# A nanobody on the helices and strands of holo-[acyl-carrier-protein] synthase

The surface covered by this nanobody ran across a set of β-strands with a helix on either side, one rich in acidic and polar residues, the other bearing hydrophobic side chains. It belonged to the target, holo-[acyl-carrier-protein] synthase from Nitrosomonas eutropha. All structures and binding effects described here were predicted by a model, and none is an experimental finding.

Target sequence: MIYGIGTDLVDPARIAGSLERYGERFARRVLADSEWSEYVRQTRPEVFLAKRFAAKEAFSKAVGTGLRTPVMFGNIAVQHDTQGKPYFEFHQELIDWIGQRGIVSHHLSISDELTLASAFVVLEK

Starting nanobody: QLQLVESGGGLVQAGGSMRLSCAASRNFEIAGMGWHRQAPGKQRELVAKIGEDIIFYADSVKGRFTISRDNTKNTVYLQMNSLKVEDTAVYYCAASIPYQIRRYWGQGTQVTVSS

Numbering runs sequentially along each chain and follows no antibody scheme. At the start, the binder's first loop, CDR1, lay by target D81, T82 and Y87. CDR2 faced the helix around target S34 and E38, while CDR3 ran alongside target V104 to H106. Each variant was made from the reference, the best design up to that point, and compared with it. Mutations were carried forward only when a variant became the new reference.

## Aromatic contacts in CDR2 and CDR3

Should E to L at position 29 and F to T at position 56 be made together, the prediction ran, recognition of the target would deteriorate sharply. Binder E29 had hydrogen-bonded to target T82, and binder F56 had rested against target D33 and S34. The variant could not be placed reliably, and neither mutation could be blamed alone.

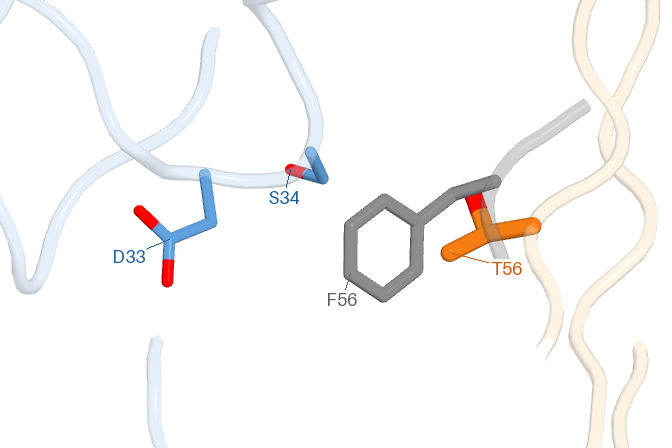
F to T at position 56, with the old side chain in gray, the new one in orange, and target D33 and S34 in blue. Dashes in these pictures mark polar contacts in a single prediction; the text follows the consensus of the predictions, so the two can differ.

In the computational screen, Y to L at position 99 with Q to L at position 100 was predicted to weaken binding greatly. The tyrosine had hydrogen-bonded to target D81, lain against target K85 and Y87, and paired its backbone with target H106. The glutamine had only grazed target V104 and S105. No trustworthy structure emerged to show what the leucines did.

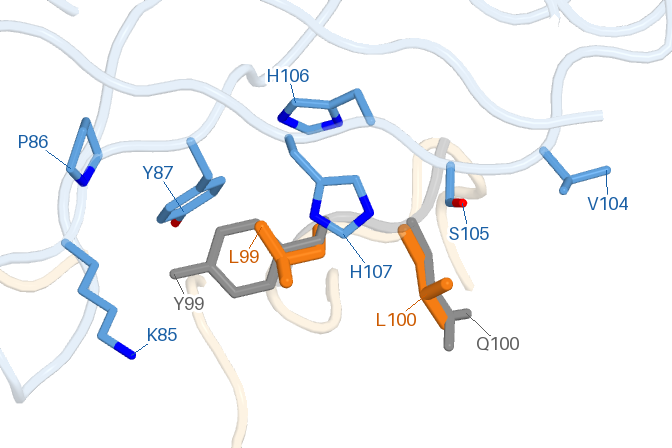
Y to L at position 99 and Q to L at position 100, near target K85, Y87 and V104 to H106.

When F to Y at position 56 and Y to G at position 99 were applied, predicted binding went up, and this variant became the reference. Binder Y56 still covered target D33 and S34. Glycine gave up the tyrosine's side-chain contacts but kept the backbone pairing with target H106 and added further hydrogen bonding to it. Binder P98 settled against target Y87, and binder A31 against target D81. Removing the ring may have let these neighbours approach, although neither mutation was tested alone.

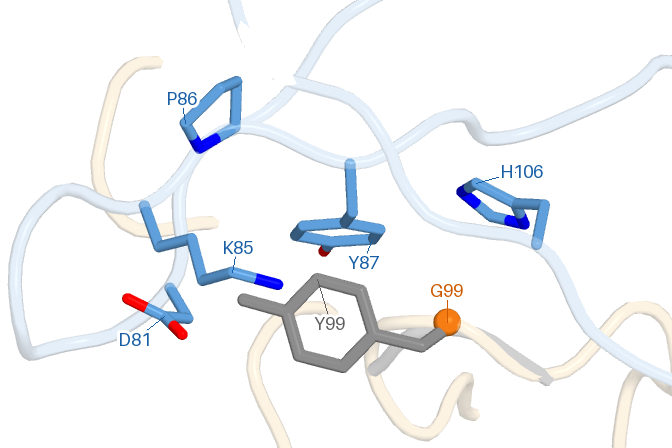
Y to G at position 99, with target D81, K85, Y87 and H106.

## The central strands

By the model's reckoning, the variant with E to N at position 29 and P to F at position 98 was a much weaker binder than the reference. The asparagine lost the glutamate's hydrogen bonds to target T82 and found no lasting partner. The phenylalanine kept the proline's contacts with target D81 and Y87 and reached target K85, but nearby CDR1 and CDR2 packing was lost, possibly through crowding.

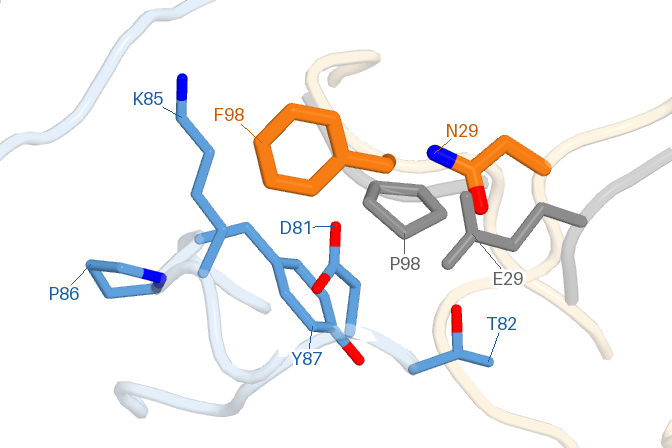
P to F at position 98 and E to N at position 29, with target D81, T82, K85 and Y87.

Once the binder took on S to K at position 96 and R to N at position 103, its modelled engagement with the target was impaired. The serine's hydrogen bond to target E89 gave way to a lysine leaning on target Y87. The arginine had hydrogen-bonded to target Q92 and the backbone of target F90 while touching target I95. Asparagine, presumably too short, held none of these contacts.

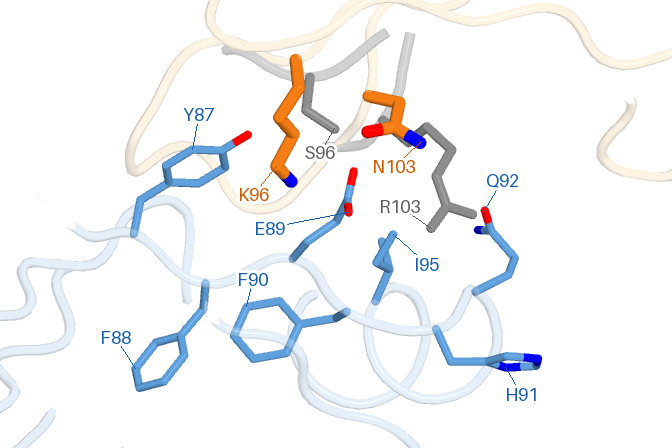
S to K at position 96 and R to N at position 103, with target Y87, E89, F90, Q92 and I95.

## CDR2 and the acidic helix

Carrying D to Q at position 53 and G to Q at position 99, the binder formed a predicted interaction far weaker than that of the reference. Binder D53 had sat near the like charge of target E38, yet it had hydrogen-bonded to target H80 and, through its own backbone, to target R41. Glutamine there merely brushed H80. Binder Q99 kept the backbone bonds to target H106, so the more visible damage lay at position 53.

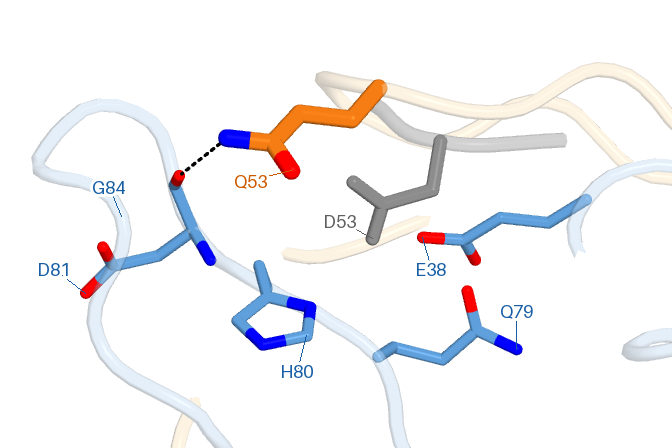
D to Q at position 53, with target E38, Q79 and H80.

Were D to N at position 53 and G to L at position 99 to be made, recognition was expected to deteriorate severely. The model found no dependable arrangement, leaving the fate of the bonds to target H80 and H106 unknown. Asparagine is close to aspartate in shape, but its effect could not be separated from that of the leucine.

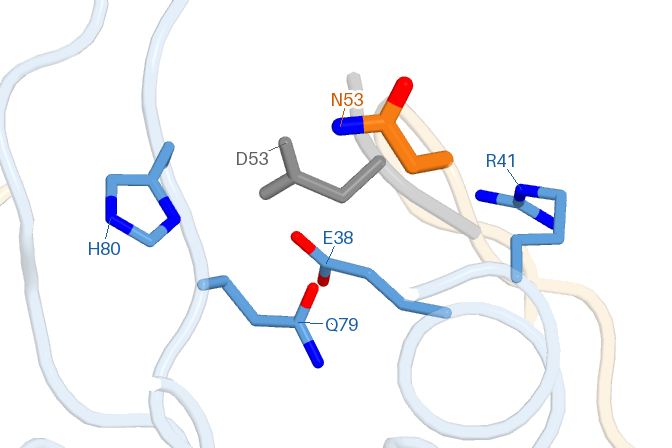
D to N at position 53, with target E38, R41 and H80.

Screened on its own, D to E at position 53 was predicted to weaken binding. Glutamate kept the backbone bond to target R41 and stayed near the negative charge of target E38, but lost the contacts with target H80. The longer acid apparently retained the repulsion without the hydrogen bonds that had offset it.

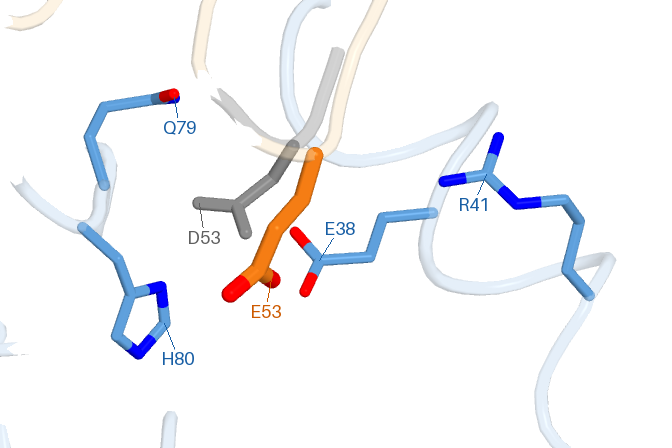
D to E at position 53, beside target E38, R41 and H80.

With Y to R at position 56 and Q to K at position 100 applied, computed binding went down. Arginine made no stable contact where the tyrosine had covered target D33 and S34, while lysine, like glutamine, only skimmed the target. The salt bridge from binder K49 to target E89 also disappeared. Losing the ring was a plausible cause, though it was not isolated.

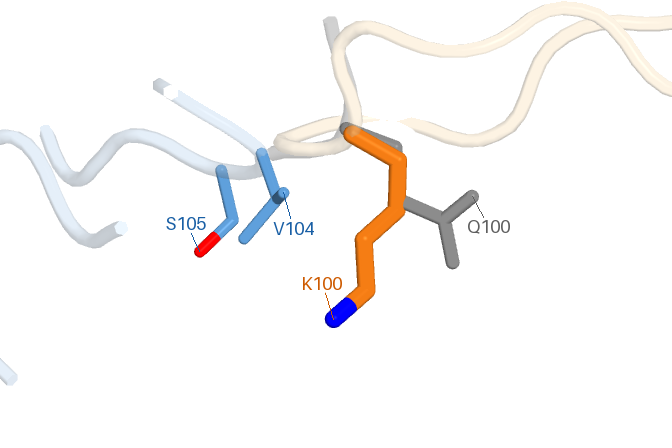
Q to K at position 100, with target V104 and S105.

## CDR3 along the strands and the hydrophobic pocket

The model reckoned the variant with P to L at position 98 a far weaker binder than the reference. Leucine still touched target D81 and Y87, but binder A31 lost contact with target D81, binder E52 with target H80, and binder D53 its bond to target R41. Proline's compact, rigid ring may have helped seat the neighbouring loops.

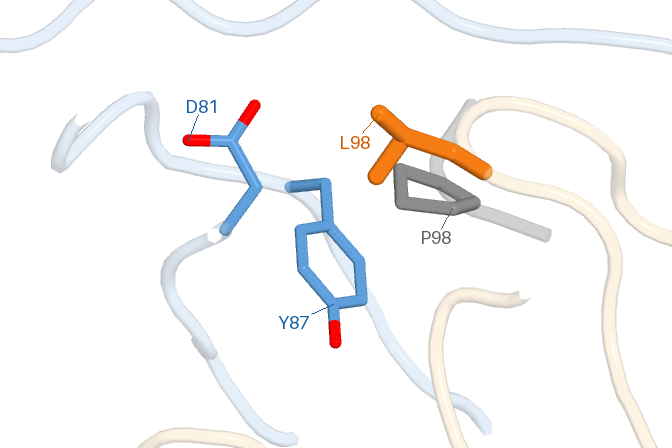
P to L at position 98, with target D81 and Y87.

If the binder took on E to R at position 29 and G to Y at position 99, its engagement was expected to be impaired. Arginine still hydrogen-bonded to target T82, though no longer to its backbone. The restored tyrosine regained target D81, K85 and Y87, while binder A31, E52 and D53 each lost some packing. This fitted the idea that bulk at position 99 cost contacts elsewhere, without proving it.

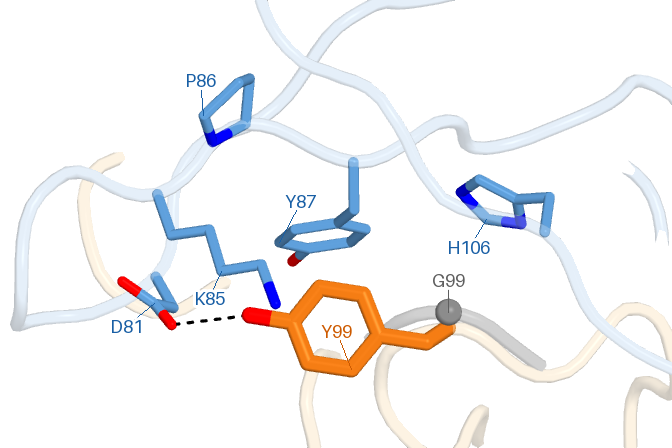
G to Y at position 99, with target D81, K85, Y87 and H106.

Carrying I to L at position 101, the binder made a much weaker modelled interaction than the reference did. Isoleucine had nestled among target F90, I95, I98, I103, V104 and S105, pairing its backbone with V104. Leucine kept that pairing but lost target I95 and S105, and the binder shifted on the surface. Since these side chains differ only in branching, the pocket appeared to select for shape as well as hydrophobicity.

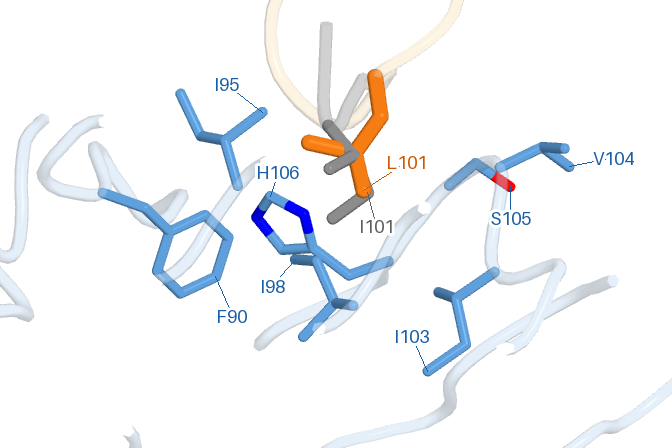
I to L at position 101, among target F90, I95, I98, I103 and V104.

Should Q to H at position 100 be made, the model indicated, recognition would continue essentially unaltered. Both side chains made only glancing contact near target V104 and H106, so there was probably little to gain or lose. The reference kept its glutamine.

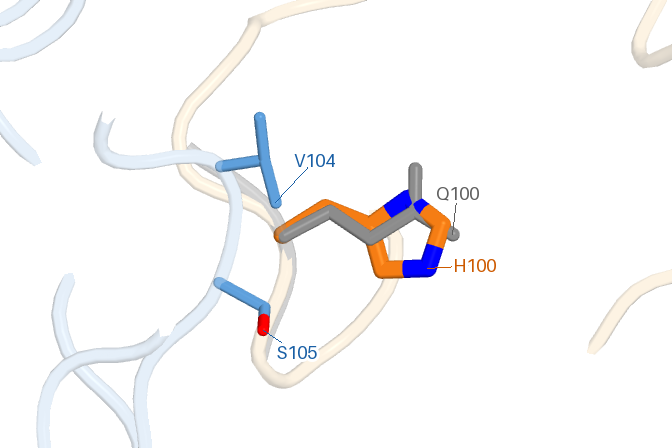
Q to H at position 100, with target V104 and S105.

In the screen, I to F at position 101 was predicted to weaken binding drastically. Where isoleucine had fitted the hydrophobic pocket, phenylalanine yielded no reliable complex. Its rigid ring was perhaps too large for the space.

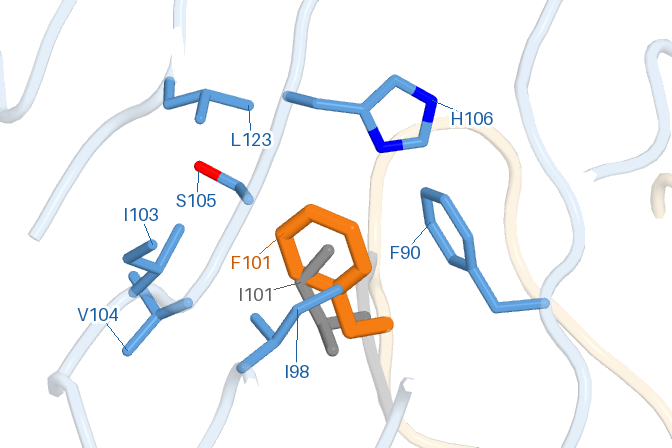
I to F at position 101, with target F90, I98, I103 and V104.

## The polar and hydrophobic flanks

When D replaced the isoleucine, as I to D at position 54, predicted binding stayed about flat, and the reference was retained. Isoleucine had leaned on target Q79. Aspartate instead hydrogen-bonded to target S37 and the backbone of target E38, and formed a salt bridge with target R41. The cost of stripping water from a charge beside an acidic helix may have cancelled these gains.

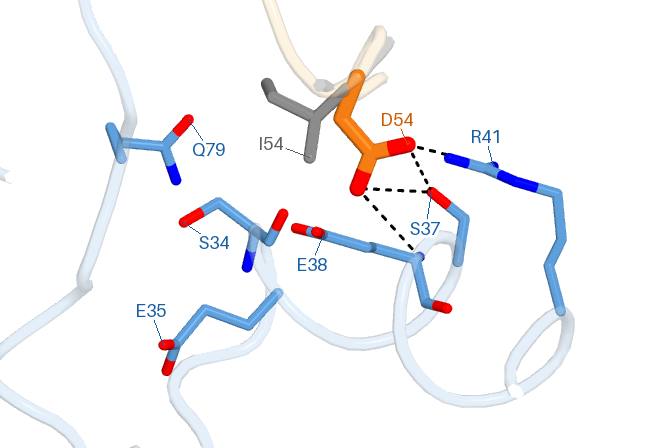
I to D at position 54, with target S37, E38, R41 and Q79.

By the model's estimate, I to K at position 101 gave a far weaker binder than the reference. No credible placement was found for it. The likely difficulty was putting a charged amine where isoleucine had been surrounded by nonpolar side chains.

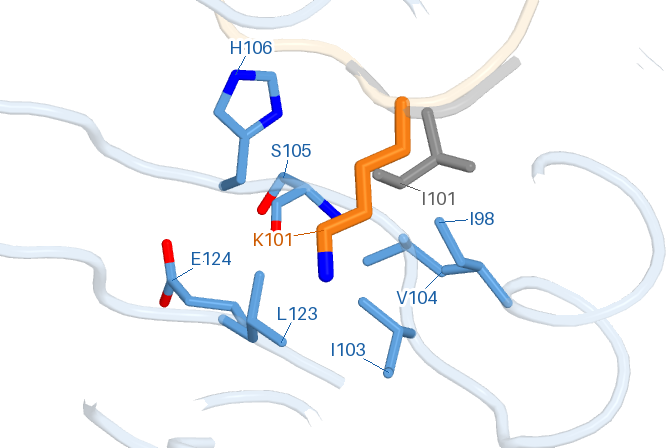
I to K at position 101, laid onto the reference's pose, with target I98, I103 and V104.

When the binder took on P to F at position 98 and I to V at position 101, its predicted engagement was impaired. Valine kept target I95, I98 and V104 but no longer reached target F90, I103 or S105, suggesting an underfilled pocket. Phenylalanine kept target D81 and Y87, while binder A31 and E52 lost packing, as in the earlier proline replacements. Each mutation's share remained unresolved.

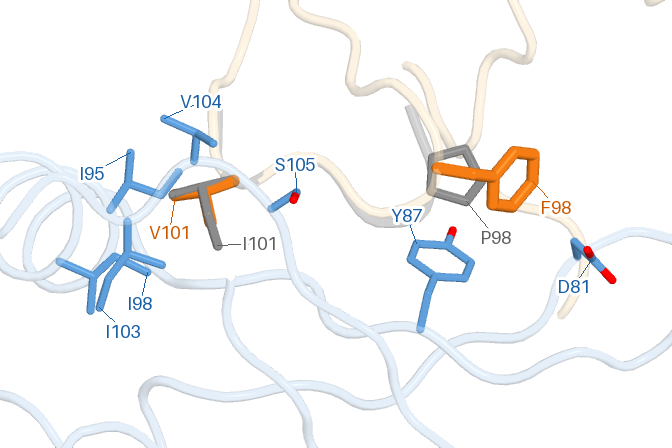
I to V at position 101 and P to F at position 98, with target D81, Y87, I95, I98 and V104.

Carrying I to N at position 54, the binder formed a stronger predicted interaction, and this variant became the reference. Where isoleucine had simply touched target Q79, asparagine hydrogen-bonded to target S37, E38 and Q79 and to the helix backbone at S34 and E38. The backbone of binder I55 also bonded to target S37, although binder D53 lost part of its hold on target H80, and binder S96 its bond to target E89. A neutral amide both donates and accepts hydrogen bonds, which probably suited this acidic helix better than a hydrocarbon or another acid.

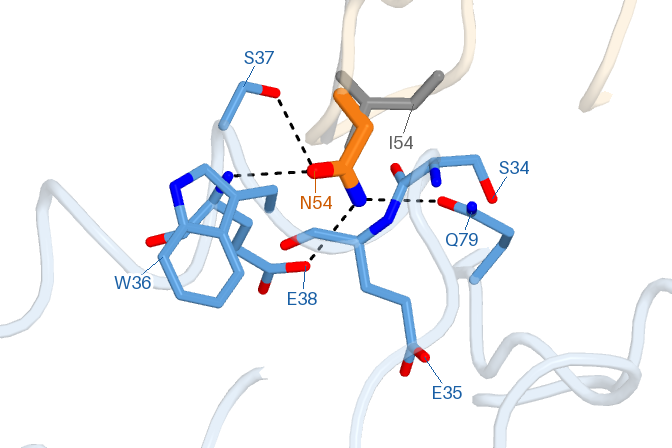
I to N at position 54, with target S34, E35, S37, E38 and Q79.

Should D to R at position 53 be added, the prediction ran, recognition would improve, and this variant in turn became the reference. The like-charge pairing with target E38 turned into a salt bridge. Arginine also kept the hydrogen bonds to target H80 and R41 and lay against H80, though binder N54 lost its bond to the backbone of target S34. Reversing the charge while holding the histidine was the likely benefit.

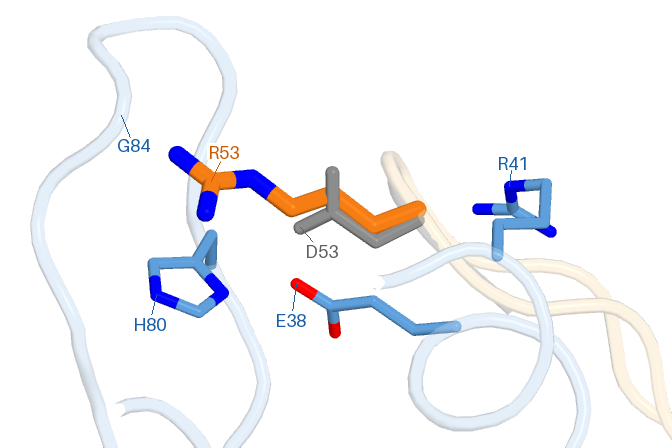
D to R at position 53, with target E38, R41 and H80.

## The whole interface

The best design overall carried F to Y at position 56, Y to G at position 99, I to N at position 54 and D to R at position 53. It was predicted to bind far better than the starting nanobody, and its interface was modelled with confidence.

Final nanobody: QLQLVESGGGLVQAGGSMRLSCAASRNFEIAGMGWHRQAPGKQRELVAKIGERNIYYADSVKGRFTISRDNTKNTVYLQMNSLKVEDTAVYYCAASIPGQIRRYWGQGTQVTVSS

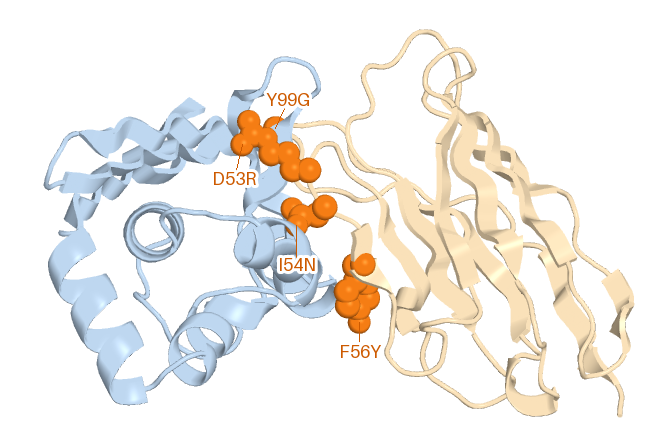
The final complex, with the target in pale blue, the binder in pale orange, and side chains that differ from the start as orange spheres.

On the hydrophobic flank, the predictions favored isoleucine at binder position 101, with leucine, phenylalanine and lysine all faring much worse. Along the strands they favored compact residues, proline at 98 and glycine at 99, with the CDR3 backbone paired to target V104 and H106. Binder position 100 made little contact and tolerated histidine.

Against the acidic helix, they favored arginine at binder position 53 to engage target E38 and H80, a neutral amide at 54, and an aromatic ring at 56. Support for binder Y56 and G99, and for keeping binder E29, S96 and R103, came only from paired mutations and was less certain. The changes to avoid, by these predictions, were reshaping or charging the side chain at 101, adding bulk at 98, and lengthening the acid at 53.